Editing an antibody Fv against a Williamsia DUF3263 protein

The target was a DUF3263 domain-containing protein from Williamsia, possibly just one domain of it: MATSDTSAPVVSAAAVLAFGRRWSAYGGGPAEDIMVEFGWTSDRFFTELLQLLSTHPPGDLPAPVVASMIEVCRRRIWMGQ

The starting antibody Fv had these variable domains: VH: QVQLVQSGAEVKKPGSSVKVSCKASGGTFDVYIMSWVRQAPGQGLEWMGWILNYDGSTNYAQKFQGRVIITADESSNTAYMELNSLKSEDTAVYYCAKRILYDRSGPGSRSSKYKEIWGQGTMVTVSS VL: DIVLTQTPLSLPVSLGDQASISCRSSQSWLDSNGITILHWYLQKPGQSPKLLIYKTSNRASGVPDRFSGSGSGTDFTLKISRVEAEDLGVYFCSQKTAPPTQTFGAGTKLELK

The predicted pose of the binder on its target:
Amino acid sequence: MATSDTSAPVVSAAAVLAFGRRWSAYGGGPAEDIMVEFGWTSDRFFTELLQLLSTHPPGDLPAPVVASMIEVCRRRIWMGQ
Amino acid sequence: QVQLVQSGAEVKKPGSSVKVSCKASGGTFDVYIMSWVRQAPGQGLEWMGWILNYDGSTNYAQKFQGRVIITADESSNTAYMELNSLKSEDTAVYYCAKRILYDRSGPGSRSSKYKEIWGQGTMVTVSS
Amino acid sequence: DIVLTQTPLSLPVSLGDQASISCRSSQSWLDSNGITILHWYLQKPGQSPKLLIYKTSNRASGVPDRFSGSGSGTDFTLKISRVEAEDLGVYFCSQKTAPPTQTFGAGTKLELK
């Protein structure tokens, strides 16, 4: 889905999931990149990602991968990073 | 500013259960972690577990796994800690501590100040 | 689990003194940026604990600048440049880890001589 006409990043479920998928093996991603891409703190990003993974996980992700991504979210929320 | 008010002191017999409440006086739309920490008389602080209110998920310290249940009720803005099978060594002051992650009613989160607020504590005495 | 060892356990002072409290962790724990995560709490007599310093060196809201935190790796220090009466109480260091848990030091009682 293109958001070609806006100057600010569009925060969509697809974009949140794509970032999470890209960074999961690396601890979830830098807070600075999250702020640039989404305009969110890491606390907000990982809470939103956690909800998406828990309620509407992408059909193409195996269950163990989803579980691993959820654990990254919970770690980032708990640690406050 | 949010304040946390806990339920009153309790005297319990060994083998019974206690459920301590922790009501927030504001922050109705906060996404938060609520941790429970206890302090036996004259002793240090011992973490028991936490709940994320957003999805109800919990983590418990290994020592309390199987005996502690932490819950949050969004409609009353109240968190609870239930400790079962009480022993005399469970005599302690029990604290709730809220870490505010963000306010879901806001126009998008930009503040990252680490905020943590503690309740006044609830004395639980376990004696025969 | 991490063990946090605080020294000293009791620190008698006169008002106006500088005070220094150490916390040593049994393991080095770093965030994703290599920053050590250690918190300090103050529990004043008859009160609940209150966050004082988060993530090694950041003062919580309302904490006077006479409080400073420092450290890296396994060794951390809390300093009070000029002790005031309101600073008396027990100081705890604390670390959060993954899998999720939180550990506290045994505490350092800052008290008048």

The site comprised two helical stretches of the target, one around D43 to Q51 and the other around R74 to M79, plus the G80–Q81 tail. Binder residues carry HC or LC for heavy or light chain, unprefixed residues belong to the target, and numbering is sequential along each chain. At the start, W78 sat between the chains, against HC I33, HC W47, HC W50 and LC CDR3. HC CDR2 and CDR3 reached both helices, while LC CDR1 and CDR2 met the tail. All structures were modeled, so every effect on binding is a prediction, not a measurement.

Each trial edited the parent, meaning the best design so far. Trial 1 made HC P107R and HC S109D in CDR3, and the variant was predicted to perform worse against the target than the parent. HC position 107 had no stable contact before or after. HC S109 had grazed G39, W40, T41 and R44, whereas the aspartate settled on nothing. The pose changed, which such faint contacts hardly explained.

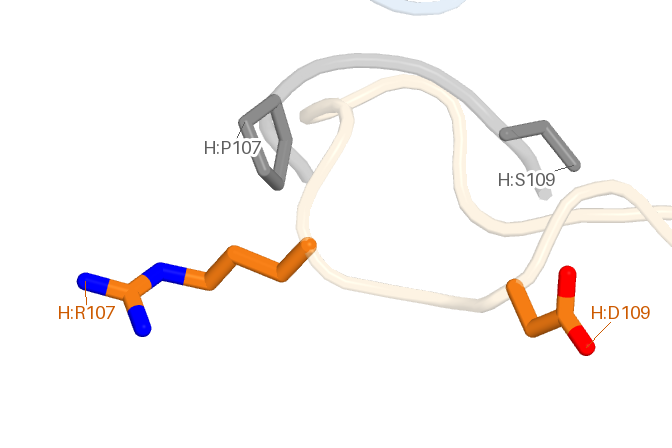
HC P107R and HC S109D, with the old binder laid onto the new pose, old side chains gray and new ones orange; target residues, blue in close-ups, are too distant to appear. Each close-up shows one of several predicted models, with close polar atoms joined by dashes; the text counts only contacts that most of the models share.

Trial 2 paired HC Y54P with LC D31T, and the computed hold on the target was looser. In CDR2, HC Y54 had lain against T47 and Q51 and hydrogen-bonded to Q51; proline only brushed Q51. LC T31 in CDR1 kept the aspartate's packing with Q81, and HC L52 picked up I77, leaving the lost tyrosine contacts as the likelier cause.

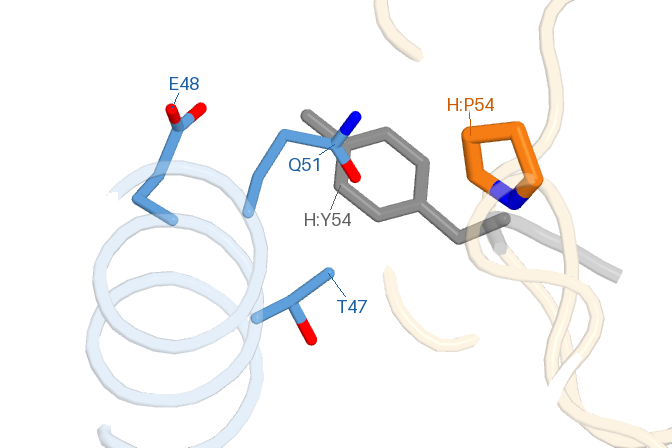
HC Y54P beside target T47, E48 and Q51.

Trial 3 set HC R99Y and LC T101K against the parent, and the predicted advantage in binding went to the parent. In CDR3, HC R99 had linked both helices through a salt bridge to D43 and a hydrogen bond to the I77 backbone. Neutral tyrosine offered only a hydrogen bond to D43. In LC CDR3, lysine gave up the threonine's backbone hydrogen bond to W78, so either loss could have mattered.

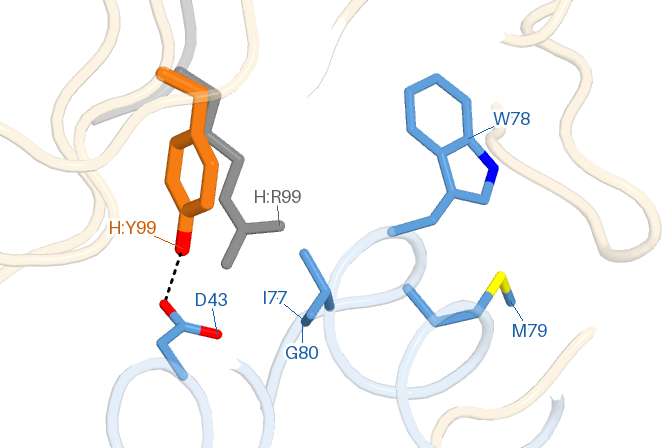
HC R99Y with target D43 and I77 through G80.

With HC L101M, LC I37L and LC T97R, in trial 4, the binder was expected to bind less avidly. Each replacement kept the old contacts: HC M101 with D43 and I77, LC L37 with M79 and Q81, and LC R97 through its backbone with W78. HC L52 even gained I77, and HC D55 a salt bridge to R74. The contacts did not explain the decline.

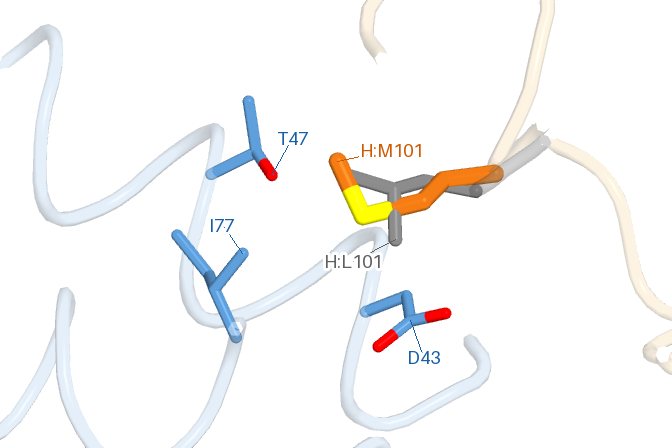
HC L101M near target D43, T47 and I77.

Trial 5's variant, HC I33S with HC Y54D, was predicted to bind far less tightly than the parent. HC I33 in CDR1 had rested against I77 and W78, but in the altered pose serine merely skimmed E32. HC D54 kept none of the tyrosine's contacts with T47 and Q51. Trading two large packing side chains for small polar ones probably removed surface that held the original pose.

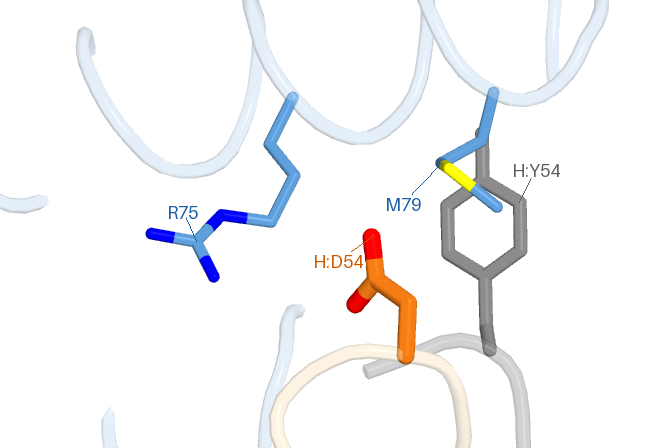
HC Y54D with target R75 and M79, the old binder laid onto the new pose.

Trial 6 made LC K55P and LC T97G, and according to the prediction the variant bound about as well as the parent. Proline in CDR2 lost the lysine's hydrogen bond to the G80 backbone, and glycine in CDR3 lost the backbone bond to W78. Only glancing contacts remained, suggesting that both bonds were dispensable here. The parent was retained.

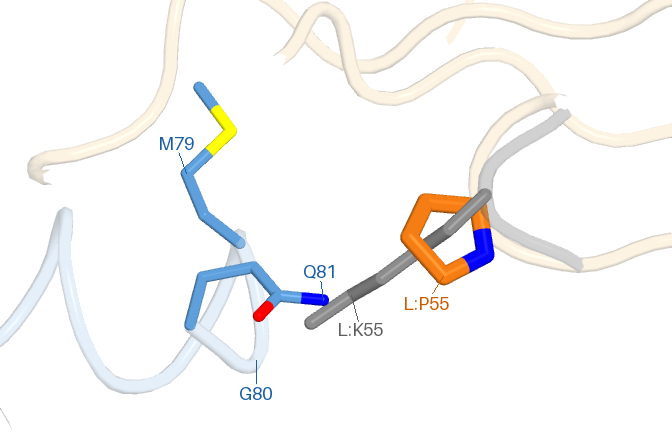
LC K55P beside target M79, G80 and Q81.

Trial 7 combined HC L101N, LC I37L and LC T97S, and its modeled performance against the target was far worse than the parent's. No reliable pose emerged, so the new contacts could not be read. HC L101 had packed against D43 and I77, and polar asparagine may have been a poor substitute there, though the LC edits could also have contributed.

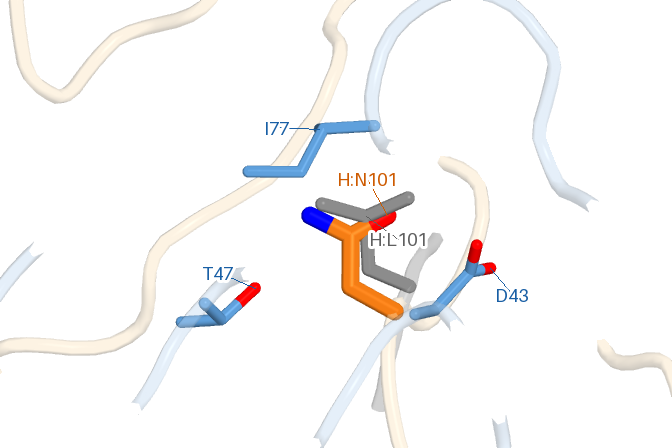
HC L101N with target D43, T47 and I77.

Trial 8 introduced LC N33D and LC I37H in CDR1, and the predicted hold tightened. LC N33 had lacked a stable contact, and LC I37 had packed against M79 and Q81; both replacements just grazed Q81. The gains lay elsewhere: HC L52 met I77, HC D55 formed a salt bridge with R74, and HC S109 hydrogen-bonded to R44. The Fv may have settled better, but the first two gains had also appeared in trial 4, so the explanation was incomplete. Both edits were carried forward.

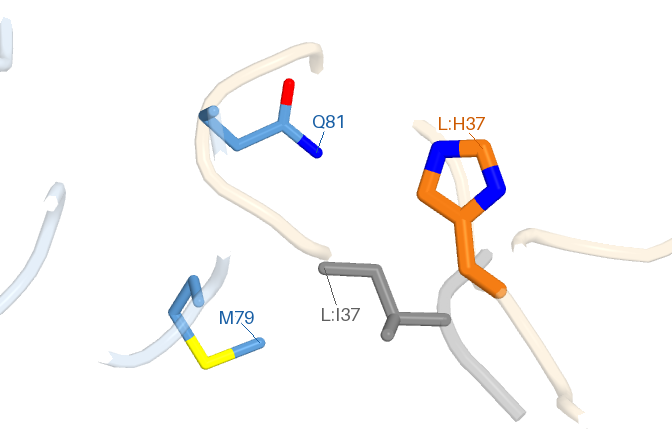
LC I37H beside target M79 and Q81.

Trial 9 compared HC R99Y plus HC Y102L with this new parent, which had a large advantage in computed binding. HC R99 had engaged D43 and the backbones of I77 and W78, while HC Y102 had covered R44 and T47. The variant could not be placed with confidence. Removing a charge and an aromatic ring together plausibly left HC CDR3 poorly anchored.

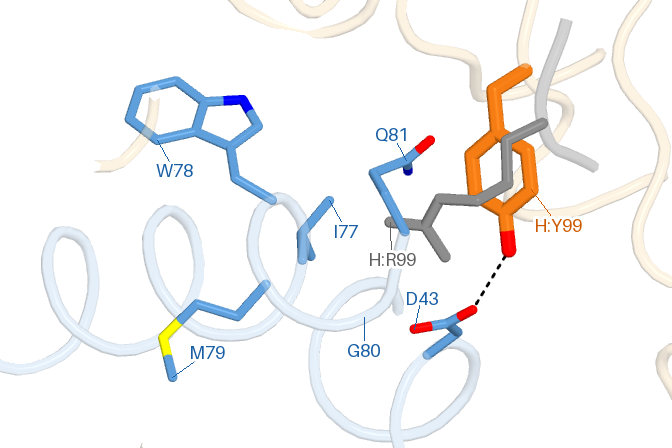
HC R99Y with target D43 and I77 through Q81.

With HC V31S and HC Y54V, in trial 10, the binder was predicted to bind more avidly. HC position 31 in CDR1 only brushed T47 either way. HC V54 lost the tyrosine's hydrogen bond but kept its packing with T47 and Q51 and added L50, which HC L52 and HC D55 now reached too. Compact valine probably let CDR2 approach this hydrophobic side chain. Both edits entered the parent.

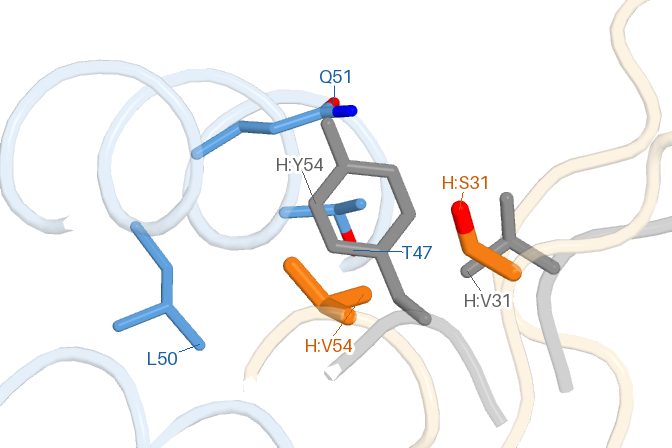
HC Y54V and HC V31S near target T47, L50 and Q51.

Trial 11's variant, HC L52F with HC V54L, was expected to bind much less tightly than the parent. HC F52 still met L50 and I77, but HC L54 lost T47 while keeping L50 and Q51, and HC D55 came away from L50. Both edits added hydrophobic bulk, so crowding of a snug patch was a reasonable inference.

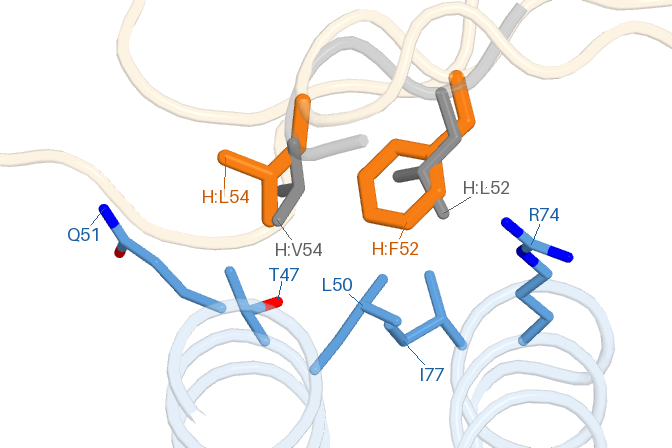
HC L52F and HC V54L among target T47, L50, Q51, R74 and I77.

Trial 12 made LC H37L, LC P100T and LC Q102L, and the prediction had it binding far worse than the parent. LC L37 gained packing with M79, but the two CDR3 positions went from pressing against W78 to scarcely reaching it. HC W47 also lost W78, and LC D31 its hydrogen bond to Q81. New hydrogen bonds from HC S57 to R74 and from HC R99 to the W78 backbone apparently could not offset a loosened tryptophan pocket.

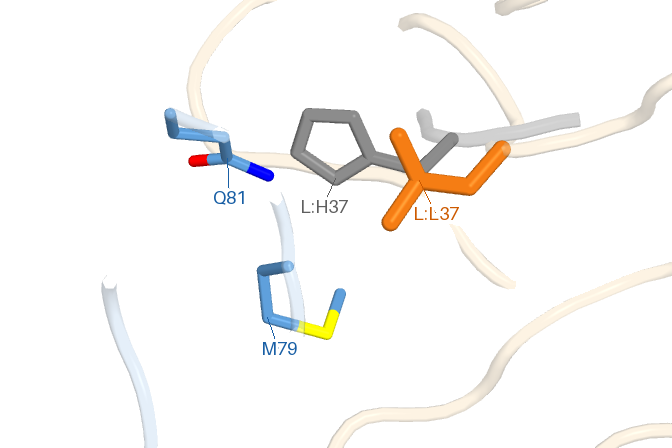
LC H37L beside target M79 and Q81.

Trial 13 carried HC R110T and LC P100L, and was predicted to perform far worse against the target than the parent. HC position 110 skimmed T41 before and after. LC L100 added R74 and R75 to the proline's contact with W78, but HC W47 lost W78 and HC D55 lost its salt bridge to R74. The larger leucine may have made its contacts by pushing that helix away from the HC.

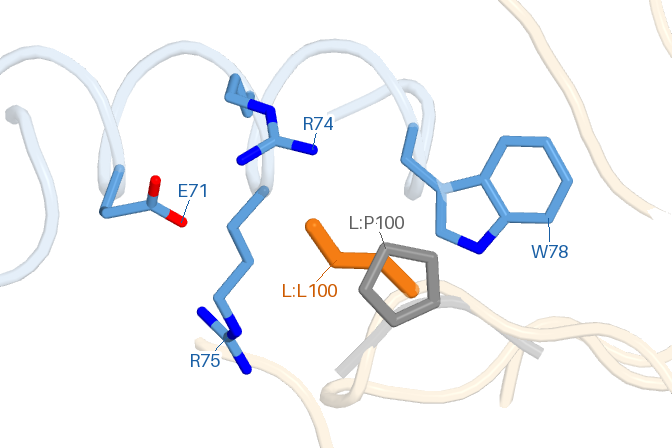
LC P100L with target E71, R74, R75 and W78.

Trial 14 brought in HC G106S, HC G108T and LC A98S, and the modeled hold was tighter. LC S98 kept the alanine's packing against R75 and added a hydrogen bond to it. Neither HC position contacted the target steadily, but HC P107, between them, gained a backbone hydrogen bond to R44, perhaps because replacing the glycines steadied the loop. HC V54 lost T47. The credit could not be divided, and all three edits were kept.

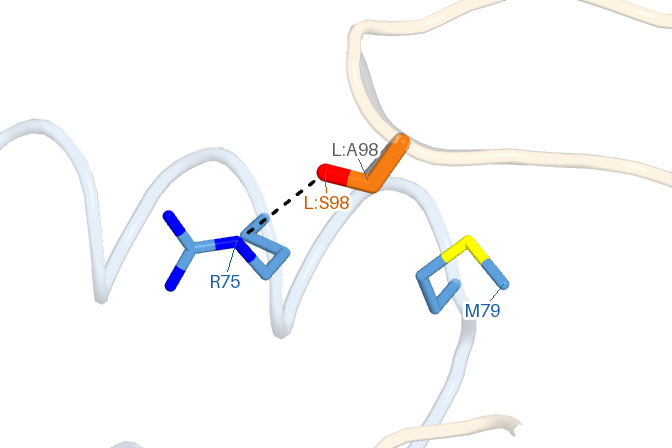
LC A98S near target R75 and M79.

Trial 15 set HC R99H, HC L101Y and LC K55H against the parent, and predicted binding strongly favored the parent. HC H99, shorter and mostly neutral, lost the arginine's links to D43 and I77, and HC W47 lost W78. These losses seemed to outweigh the gains: HC Y101 and HC Y102 reached T47, HC S112 hydrogen-bonded to D43, and LC H37 to the M79 backbone. LC H55 also bonded to that backbone, where lysine had used G80.

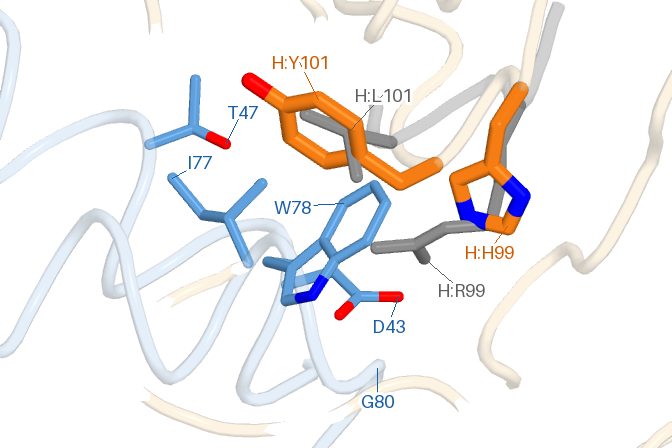
HC L101Y and HC R99H with target D43, T47, I77, W78 and G80.

With HC R99Y and LC P100L, in trial 16, the binder was expected to bind far less avidly. HC Y99 lost D43 and I77 and only grazed Q81. LC L100 added R75, but LC S98 no longer packed there, and W78 lost both HC W47 and its bond to LC T97. New packing on T47 from HC S31, HC V54 and HC L101 evidently did not compensate, and the parent stood.

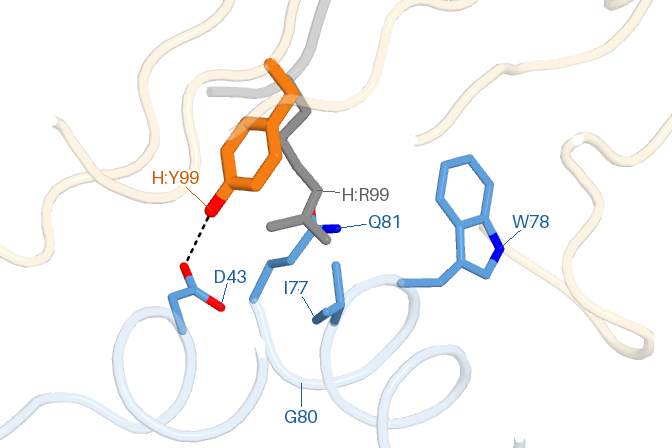
HC R99Y near target D43, I77, W78, G80 and Q81.

The best design came from trial 14 and was predicted to bind far better than the start, with a confidently modeled interface. It carried HC V31S, HC Y54V, HC G106S, HC G108T, LC N33D, LC I37H and LC A98S: VH: QVQLVQSGAEVKKPGSSVKVSCKASGGTFDSYIMSWVRQAPGQGLEWMGWILNVDGSTNYAQKFQGRVIITADESSNTAYMELNSLKSEDTAVYYCAKRILYDRSSPTSRSSKYKEIWGQGTMVTVSS VL: DIVLTQTPLSLPVSLGDQASISCRSSQSWLDSDGITHLHWYLQKPGQSPKLLIYKTSNRASGVPDRFSGSGSGTDFTLKISRVEAEDLGVYFCSQKTSPPTQTFGAGTKLELK

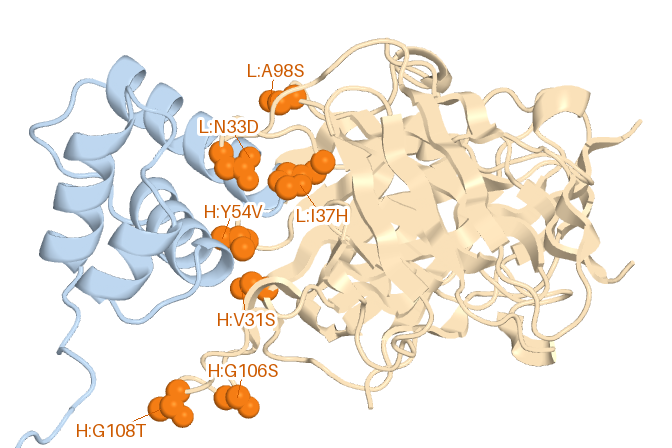
The whole final complex, with the target pale blue, the binder pale orange and side chains that differ from the start as orange spheres.

Because every trial combined edits, the preferences at single positions remained inferences. The predictions favored enclosing W78 with the aliphatic HC I33, the aromatic HC W47 and HC W50, and LC K96, LC P100 and LC Q102. They also favored a long, positive arginine at HC 99 to join D43 to the I77 backbone, with HC L101 packing alongside and HC Y102 on R44. Near L50 they preferred modest aliphatic side chains, HC L52 and HC V54. The target's R74 suited the acidic HC D55, and R75 the small, polar LC S98. The tail was less clear: the bond to G80 looked expendable, and LC D33 with LC H37 was favored despite little direct contact.

The predictions argued against replacing HC R99 or LC P100, enlarging HC 52 and HC 54 together, or putting small polar residues at the packing positions HC 33, HC 54 and HC 101. Every variant that parted HC W47 from W78 was predicted to bind far worse, whatever contacts it gained elsewhere.